# Reshaping a nanobody against a DUF1870 protein

A tyrosine sits on a helix of the target, a DUF1870 domain-containing protein from Halomonadaceae, among polar, acidic and aliphatic neighbours. This is the surface our nanobody faces.

Target sequence: MNAKELQALRKMLMLDVSEAAEIIGGVSKRSWQYWEAGRSPVPDDVEDKMLGLLTQRQYLMDEIEAKLDKEGDTISVPFYVHHAEFSEANPGKGILPWRISQSVAAELYANNLVNLK

Starting nanobody: AVQLQASGGGFVQPGGSLRLSCAASGFTDSITAMGWFRQAPGKEREFVSAITTLFGSTYYADSVKGRFTISRDNSKNTVYLQMNSLRAEDTATYYCAAISVRKGTITDESGYNYWGQGTQVTVSS

Predicted structure:
Amino acid sequence: MNAKELQALRKMLMLDVSEAAEIIGGVSKRSWQYWEAGRSPVPDDVEDKMLGLLTQRQYLMDEIEAKLDKEGDTISVPFYVHHAEFSEANPGKGILPWRISQSVAAELYANNLVNLK
Amino acid sequence: AVQLQASGGGFVQPGGSLRLSCAASGFTDSITAMGWFRQAPGKEREFVSAITTLFGSTYYADSVKGRFTISRDNSKNTVYLQMNSLRAEDTATYYCAAISVRKGTITDESGYNYWGQGTQVTVSS
């Protein structure tokens, strides 16, 4: 994974640099910024974690799309603007599930597949 | 590498229950889903159940829905398969499996990177 691929995936997952650095990298924001700037190589464990999150995102996409195919009607998917709202509806789930849920909801809405609620 | 250790198989009468366990060790941070497959003698290995590691979404083959329940422990390194209302056709070797990064299809065995040795479940009167 190169620097541009890392930054592109972080943005597709809707993660802030500080969130990605802490939760995925286990490093300072500056260390993560060096990776995205191409000043240091992206570690293999960070690449694996990023690709794992894309896999998790795809699982959620598939799950919602399967409901669309089965029901035949437009469904509404929650979009949690704030983490606190997500945490109340999804106890025990942290920042990564919240950001992935936003990313999936946004894509499905943009494709005219769902409404947001 | 990830290593999977399945346990909890045995002999049980029809209508009985068993609980299978699968413990994961090694680089478990890369695991995105864990699940169970089974293979009866002379048959192809088939999907039974799976659970995703981030959202906890559960998947079941139609043949086991309502009878089997998959779950994870709080440590997130062990999955369980609670098998209730067991039938003769549930007799098989049960394999625990895991999906690492870069795999997408949760109900297809080709998507699973790591496999346990299996545990025998025998349902007979």

Numbering runs sequentially along each chain and follows no antibody scheme. All structures and outcomes here come from computer predictions of the interface, and none is measured.

At the start, the binder's CDR1 lies against the target's G52, T55, Q56 and that tyrosine, Y59. CDR2 extends to target L60, E63, K93, P97 and I100, while CDR3 meets target D48, L51, G52 and T55.

## 1. S100L/R102Y/T105P

The first step makes three CDR3 changes. Binder R102 hydrogen-bonds through its backbone to target T55, while S100 and T105 have no lasting contacts. The binder bearing S100L/R102Y/T105P is predicted to engage the target more tightly than the start does, and becomes the best design so far.

Y102 keeps the backbone bond, lies against target T55, Q58, Y59 and D62, and hydrogen-bonds to D62. L100 grazes target T55, and P105 finds no steady partner. Binder T32 loses its contacts with target Y59 and its packing against Q56. The ring's broad coverage may help, but this step cannot apportion credit.

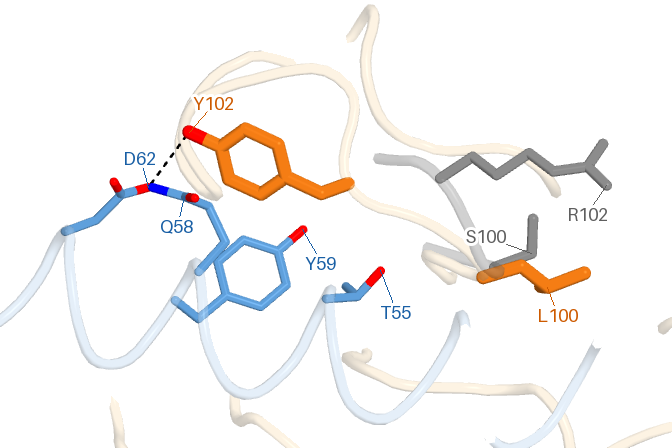
R102Y and S100L near target T55, Q58, Y59 and D62, with the old binder laid onto the new pose, old side chains gray, new ones orange and target residues blue. The close-ups each come from a single predicted structure, whose polar contacts are dashed; the text follows the consensus of the predictions, so the two can differ.

## 2. I99E/G104D

Binder I99 and G104, both brushing target Y59, become acidic. Modelled with the target, the I99E/G104D variant is seemingly a far weaker binder, and is dropped.

No reliable placement emerges, so there are no contacts to read. Added negative charge may be unwelcome near an aromatic ring on an already acidic helix.

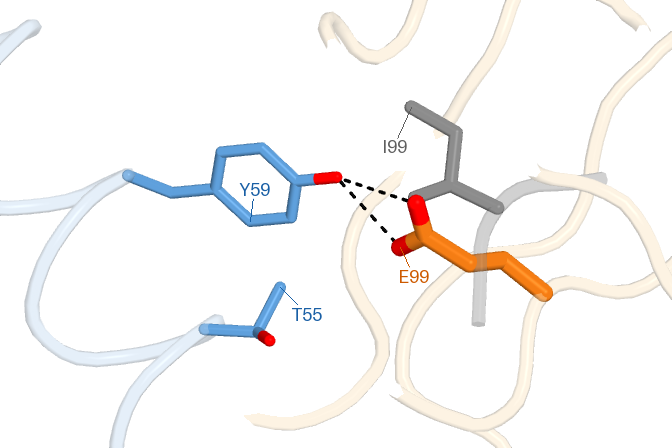
I99E with target T55 and Y59.

## 3. Y102R

This change restores arginine in place of binder Y102, which covers target T55, Q58, Y59 and D62. Y102R is expected to weaken binding, so tyrosine stays.

R102 forms a salt bridge with target D62 and retains contact with T55 and Y59, but not Q58. Binder T32 regains its lost contacts. In this background the ring apparently suits the helix better than a flexible, charged chain; exposed salt bridges often gain little over contact with water.

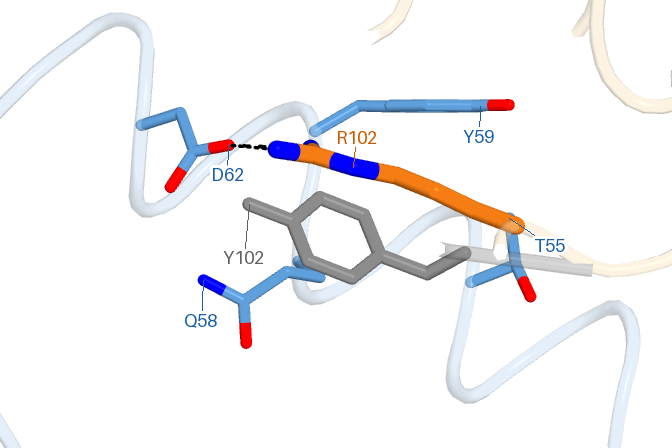
Y102R with target T55, Q58, Y59 and D62.

## 4. T32V/V101S/Y102E

Binder T32 rests on target G52 and T55 and bonds through its backbone to Q56. V101 skims target L51 and T55, and Y102 lies along the helix. According to the structural model, T32V/V101S/Y102E decreases binding, and it is not kept.

V32 adds packing against target Q56 and Y59 but loses the backbone bond. S101 hydrogen-bonds to target T55 and the backbone of D48, while E102 only grazes T55 and Y59. Other contacts shift too, including a new salt bridge from binder D29 to target K49. Trading a ring for a carboxylate near target D62 may outweigh the gains, though no change is isolated.

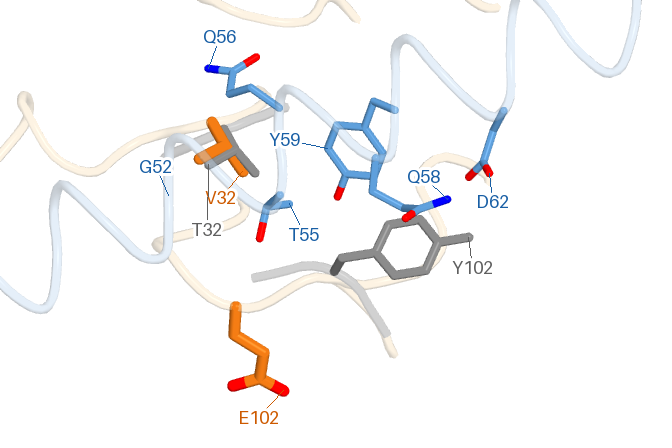
T32V and Y102E with target G52, T55, Q56, Q58, Y59 and D62.

## 5. Y102R/P105R

Arginines replace binder Y102, with its hydrogen bonds to target T55 and D62, and P105, which has no steady partner. The variant's predicted affinity comes out far behind that of the best design so far, which stands.

R102 again pairs with target D62, and R105 makes no lasting contact. The loss exceeds that from Y102R alone, implicating P105R. Contacts do not explain this; proline may help by restricting the loop's shape.

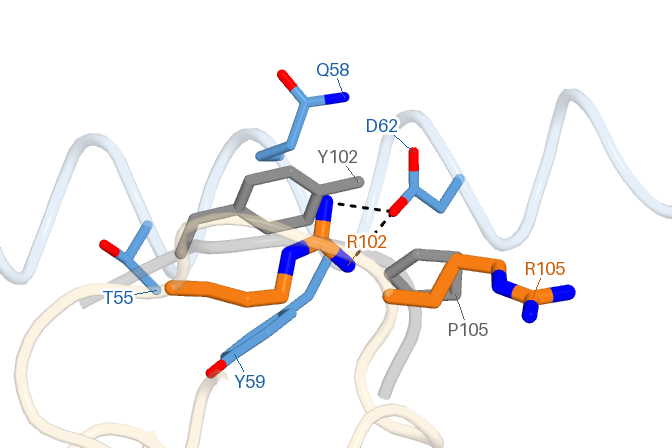
Y102R and P105R with target T55, Q58, Y59 and D62.

## 6. F55I/V101M

Binder F55 sits against target L60, P97 and I100, and V101 lightly touches target L51 and T55. The binder bearing F55I/V101M is predicted to engage about as tightly as the best design so far, and is not adopted.

I55 keeps target P97 and I100, loses L60 and makes a backbone hydrogen bond to K93. M101 settles against target L51, and the binder's own Y59 bonds to the backbone of target Y59. Both replacements remain hydrophobic, and their gains and losses may cancel.

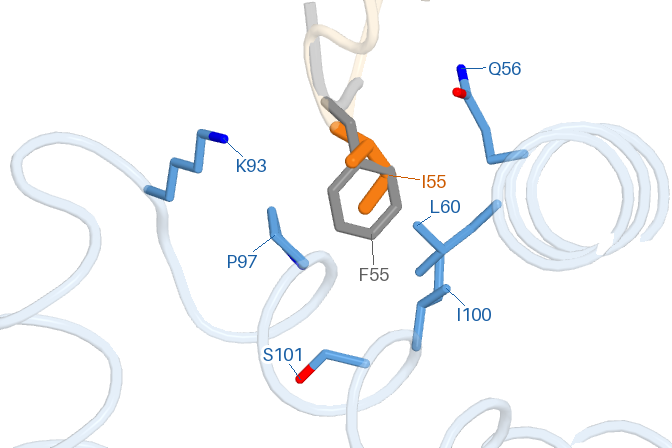
F55I with target Q56, L60, K93, P97, I100 and S101.

## 7. F55Y

This change adds a hydroxyl to binder F55, on the patch formed by target L60, P97 and I100. The modelled F55Y variant appears to be a much weaker binder, so phenylalanine remains.

Y55 keeps that packing and even hydrogen-bonds to the backbone of target P97 and S101, so the contacts alone do not explain the loss. Stripping water from the hydroxyl and fitting it into a snug site may cost more than those bonds repay.

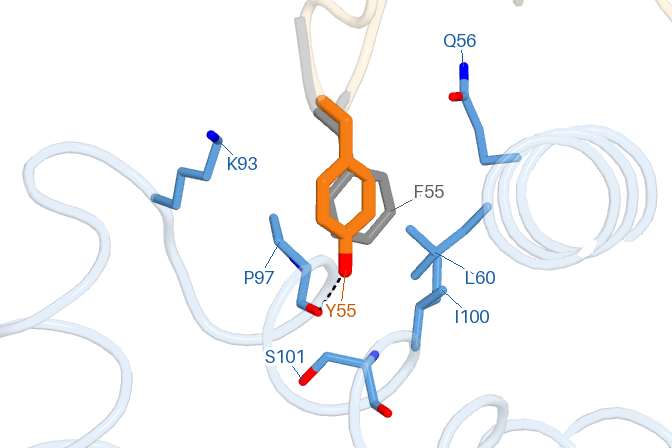
F55Y with target Q56, L60, K93, P97, I100 and S101.

## 8. Y59F

Binder Y59, in CDR2, makes only glancing contact with target Y59 and E63. Y59F is expected to improve binding, and is carried forward.

F59 packs against target E63. Binder L54 gains a backbone bond to target Q56, while binder Y102 stops packing against target D62 but keeps its hydrogen bond. Removing the hydroxyl plausibly lets the ring sit closer.

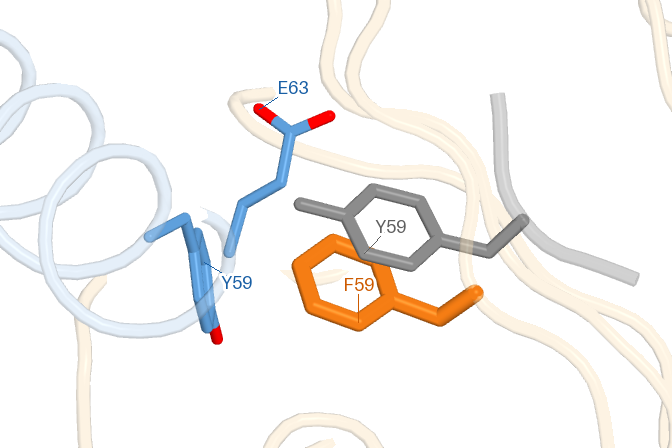
Binder Y59F with target Y59 and E63.

## 9. T53N/T58N

Binder T53 hydrogen-bonds to target Q56, and T58 just reaches target E63. In the structural model, T53N/T58N decreases binding, so both threonines stay.

N53 merely brushes target Q56, and N58 has no stable contact. The lost hydrogen bond is a likely cause, since asparagine presents its polar groups at a different reach, but either change could contribute.

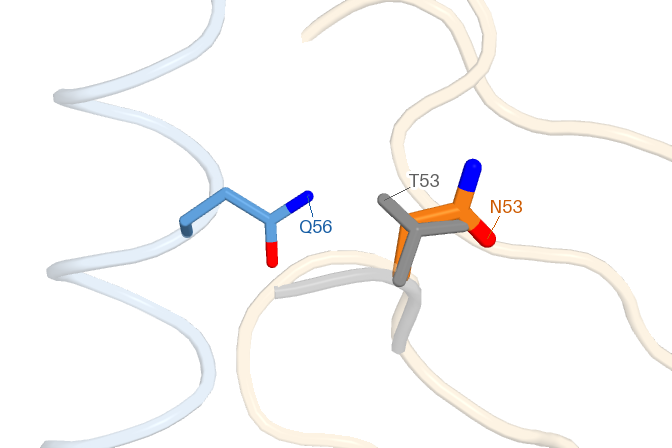
T53N with target Q56.

## 10. L54Y

Binder L54 nestles against target Q56 and P97, with its backbone bonded to Q56. The computed affinity of the L54Y variant falls far behind that of the best design so far, and leucine is retained.

Y54 additionally reaches target L53, L96 and I100, but binder T53 loses its hydrogen bond to target Q56. The larger ring may push its neighbour out of position, so more contact need not mean a better fit.

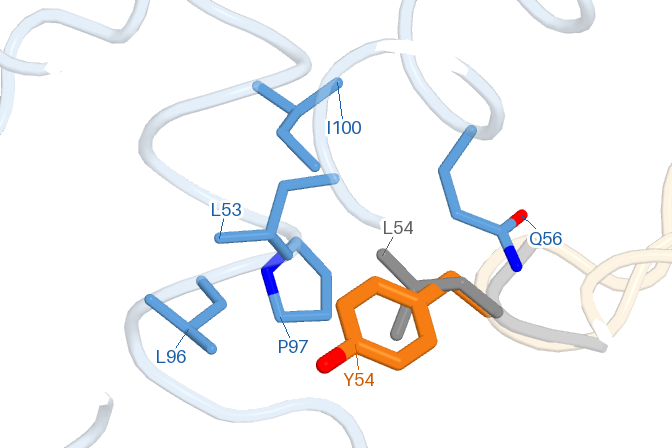
L54Y with target L53, Q56, L96, P97 and I100.

## 11. I99L/Y102N/I106Q

Binder I99, Y102 and I106 now all press against target Y59, and Y102 also meets target T55, Q58 and D62. The binder bearing I99L/Y102N/I106Q is predicted to engage far less tightly than the best design so far, and is discarded.

The complex cannot be placed with confidence. Thinning the nonpolar cover around target Y59 is one possible explanation.

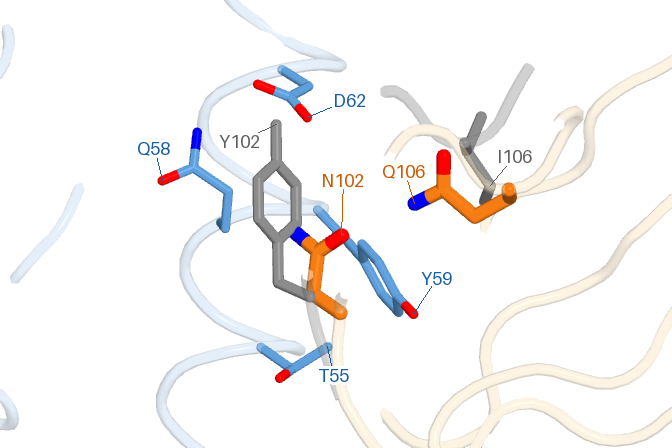
Y102N and I106Q with target T55, Q58, Y59 and D62.

## 12. T32S/I99R

Binder T32 contacts target G52, T55 and Q56, while I99 leans on target Y59. Once modelled, T32S/I99R seems a far weaker binder, and is set aside.

Again the binding geometry is uncertain. Every variant altering I99 so far has fared badly, suggesting that its branched, nonpolar shape matters, although it never changes alone.

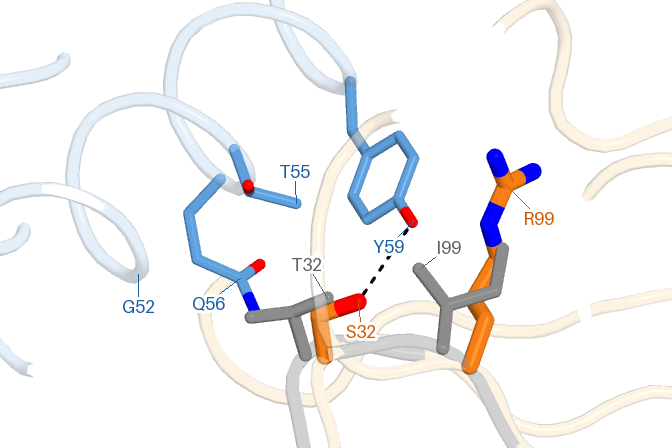
T32S and I99R with target G52, T55, Q56 and Y59.

## 13. I106N

Binder I106, which lies against target Y59, becomes a polar residue of similar size. I106N is expected to weaken binding, so isoleucine stays.

N106 still packs against that tyrosine, while binder L54 loses its backbone bond to target Q56. An amide is probably a poorer partner for the ring than a hydrocarbon is.

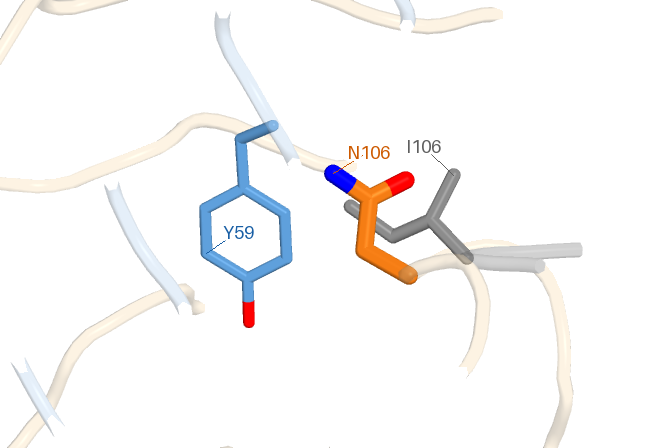
I106N with target Y59.

## 14. Y102S/K103R

Binder Y102 covers target T55, Q58 and Y59 and bonds to T55 and D62, whereas K103 has no steady contact. According to the structural model, Y102S/K103R increases binding, and both changes are kept.

S102 retains only the backbone bond to target T55, and R103 grazes target L51. Binder F59 now also packs against target Y59 and D62, and V101 against target L51, while T32 leaves target T55. A small residue at 102 may let its surroundings close in, as arginine would not, but the share due to K103R is unknown.

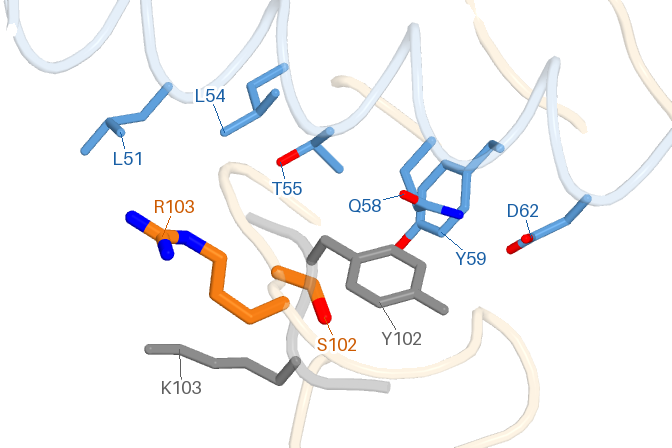
Y102S and K103R with target L51, L54, T55, Q58, Y59 and D62.

## 15. L54N/F59Y/R103D

Binder L54 rests on target Q56 and P97, F59 covers target Y59, D62 and E63, and R103 skims target L51. The predicted affinity of L54N/F59Y/R103D comes out far behind that of the best design so far, and the changes are dropped.

No dependable pose results. F59Y undoes an earlier gain, L54N makes a nonpolar contact polar, and R103D adds negative charge facing an acidic helix. Any of these could contribute.

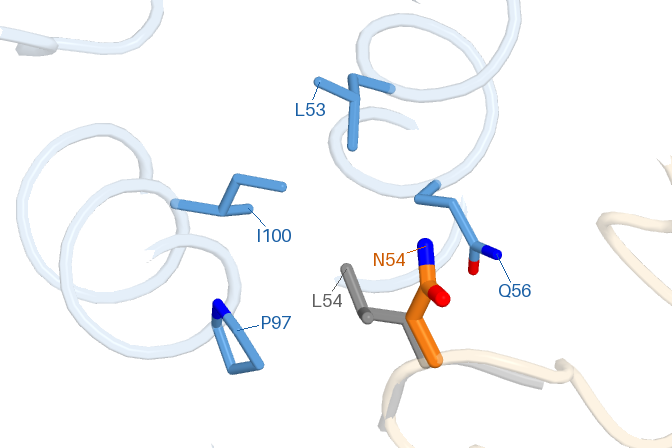
L54N with target L53, Q56, P97 and I100, the variant laid onto the earlier design's pose.

## What the predictions favor

The overall best design comes from step 14 and carries Y59F/S100L/R102S/K103R/T105P relative to the start. It is predicted to bind far better than the starting nanobody, with moderate confidence in the modelled interface.

Final sequence: AVQLQASGGGFVQPGGSLRLSCAASGFTDSITAMGWFRQAPGKEREFVSAITTLFGSTFYADSVKGRFTISRDNSKNTVYLQMNSLRAEDTATYYCAAILVSRGPITDESGYNYWGQGTQVTVSS

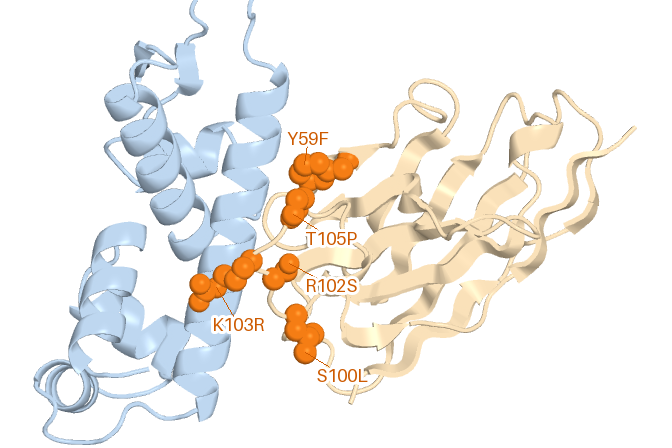
The whole final complex, with the target pale blue, the binder pale orange and side chains that differ from the start as orange spheres.

The predictions favor surrounding the target's Y59 with nonpolar binder side chains: phenylalanine at 59 and isoleucines at 99 and 106. On the patch around target P97, they favor binder L54 and F55. The polar contacts to preserve run from binder T53 and the T32 backbone to target Q56, from binder S57 to target E63, and from the backbone of binder 102 to target T55. At 102, tyrosine fares better than arginine, and serine paired with R103 fares better still. Proline appears preferable to arginine at 105.

The predictions disfavor tyrosine at binder positions 54, 55 and 59, asparagine at 106, and combinations that replace I99 or add acidic residues to CDR3. Overall, they favor a close nonpolar fit around the existing hydrogen bonds over simply adding contacts.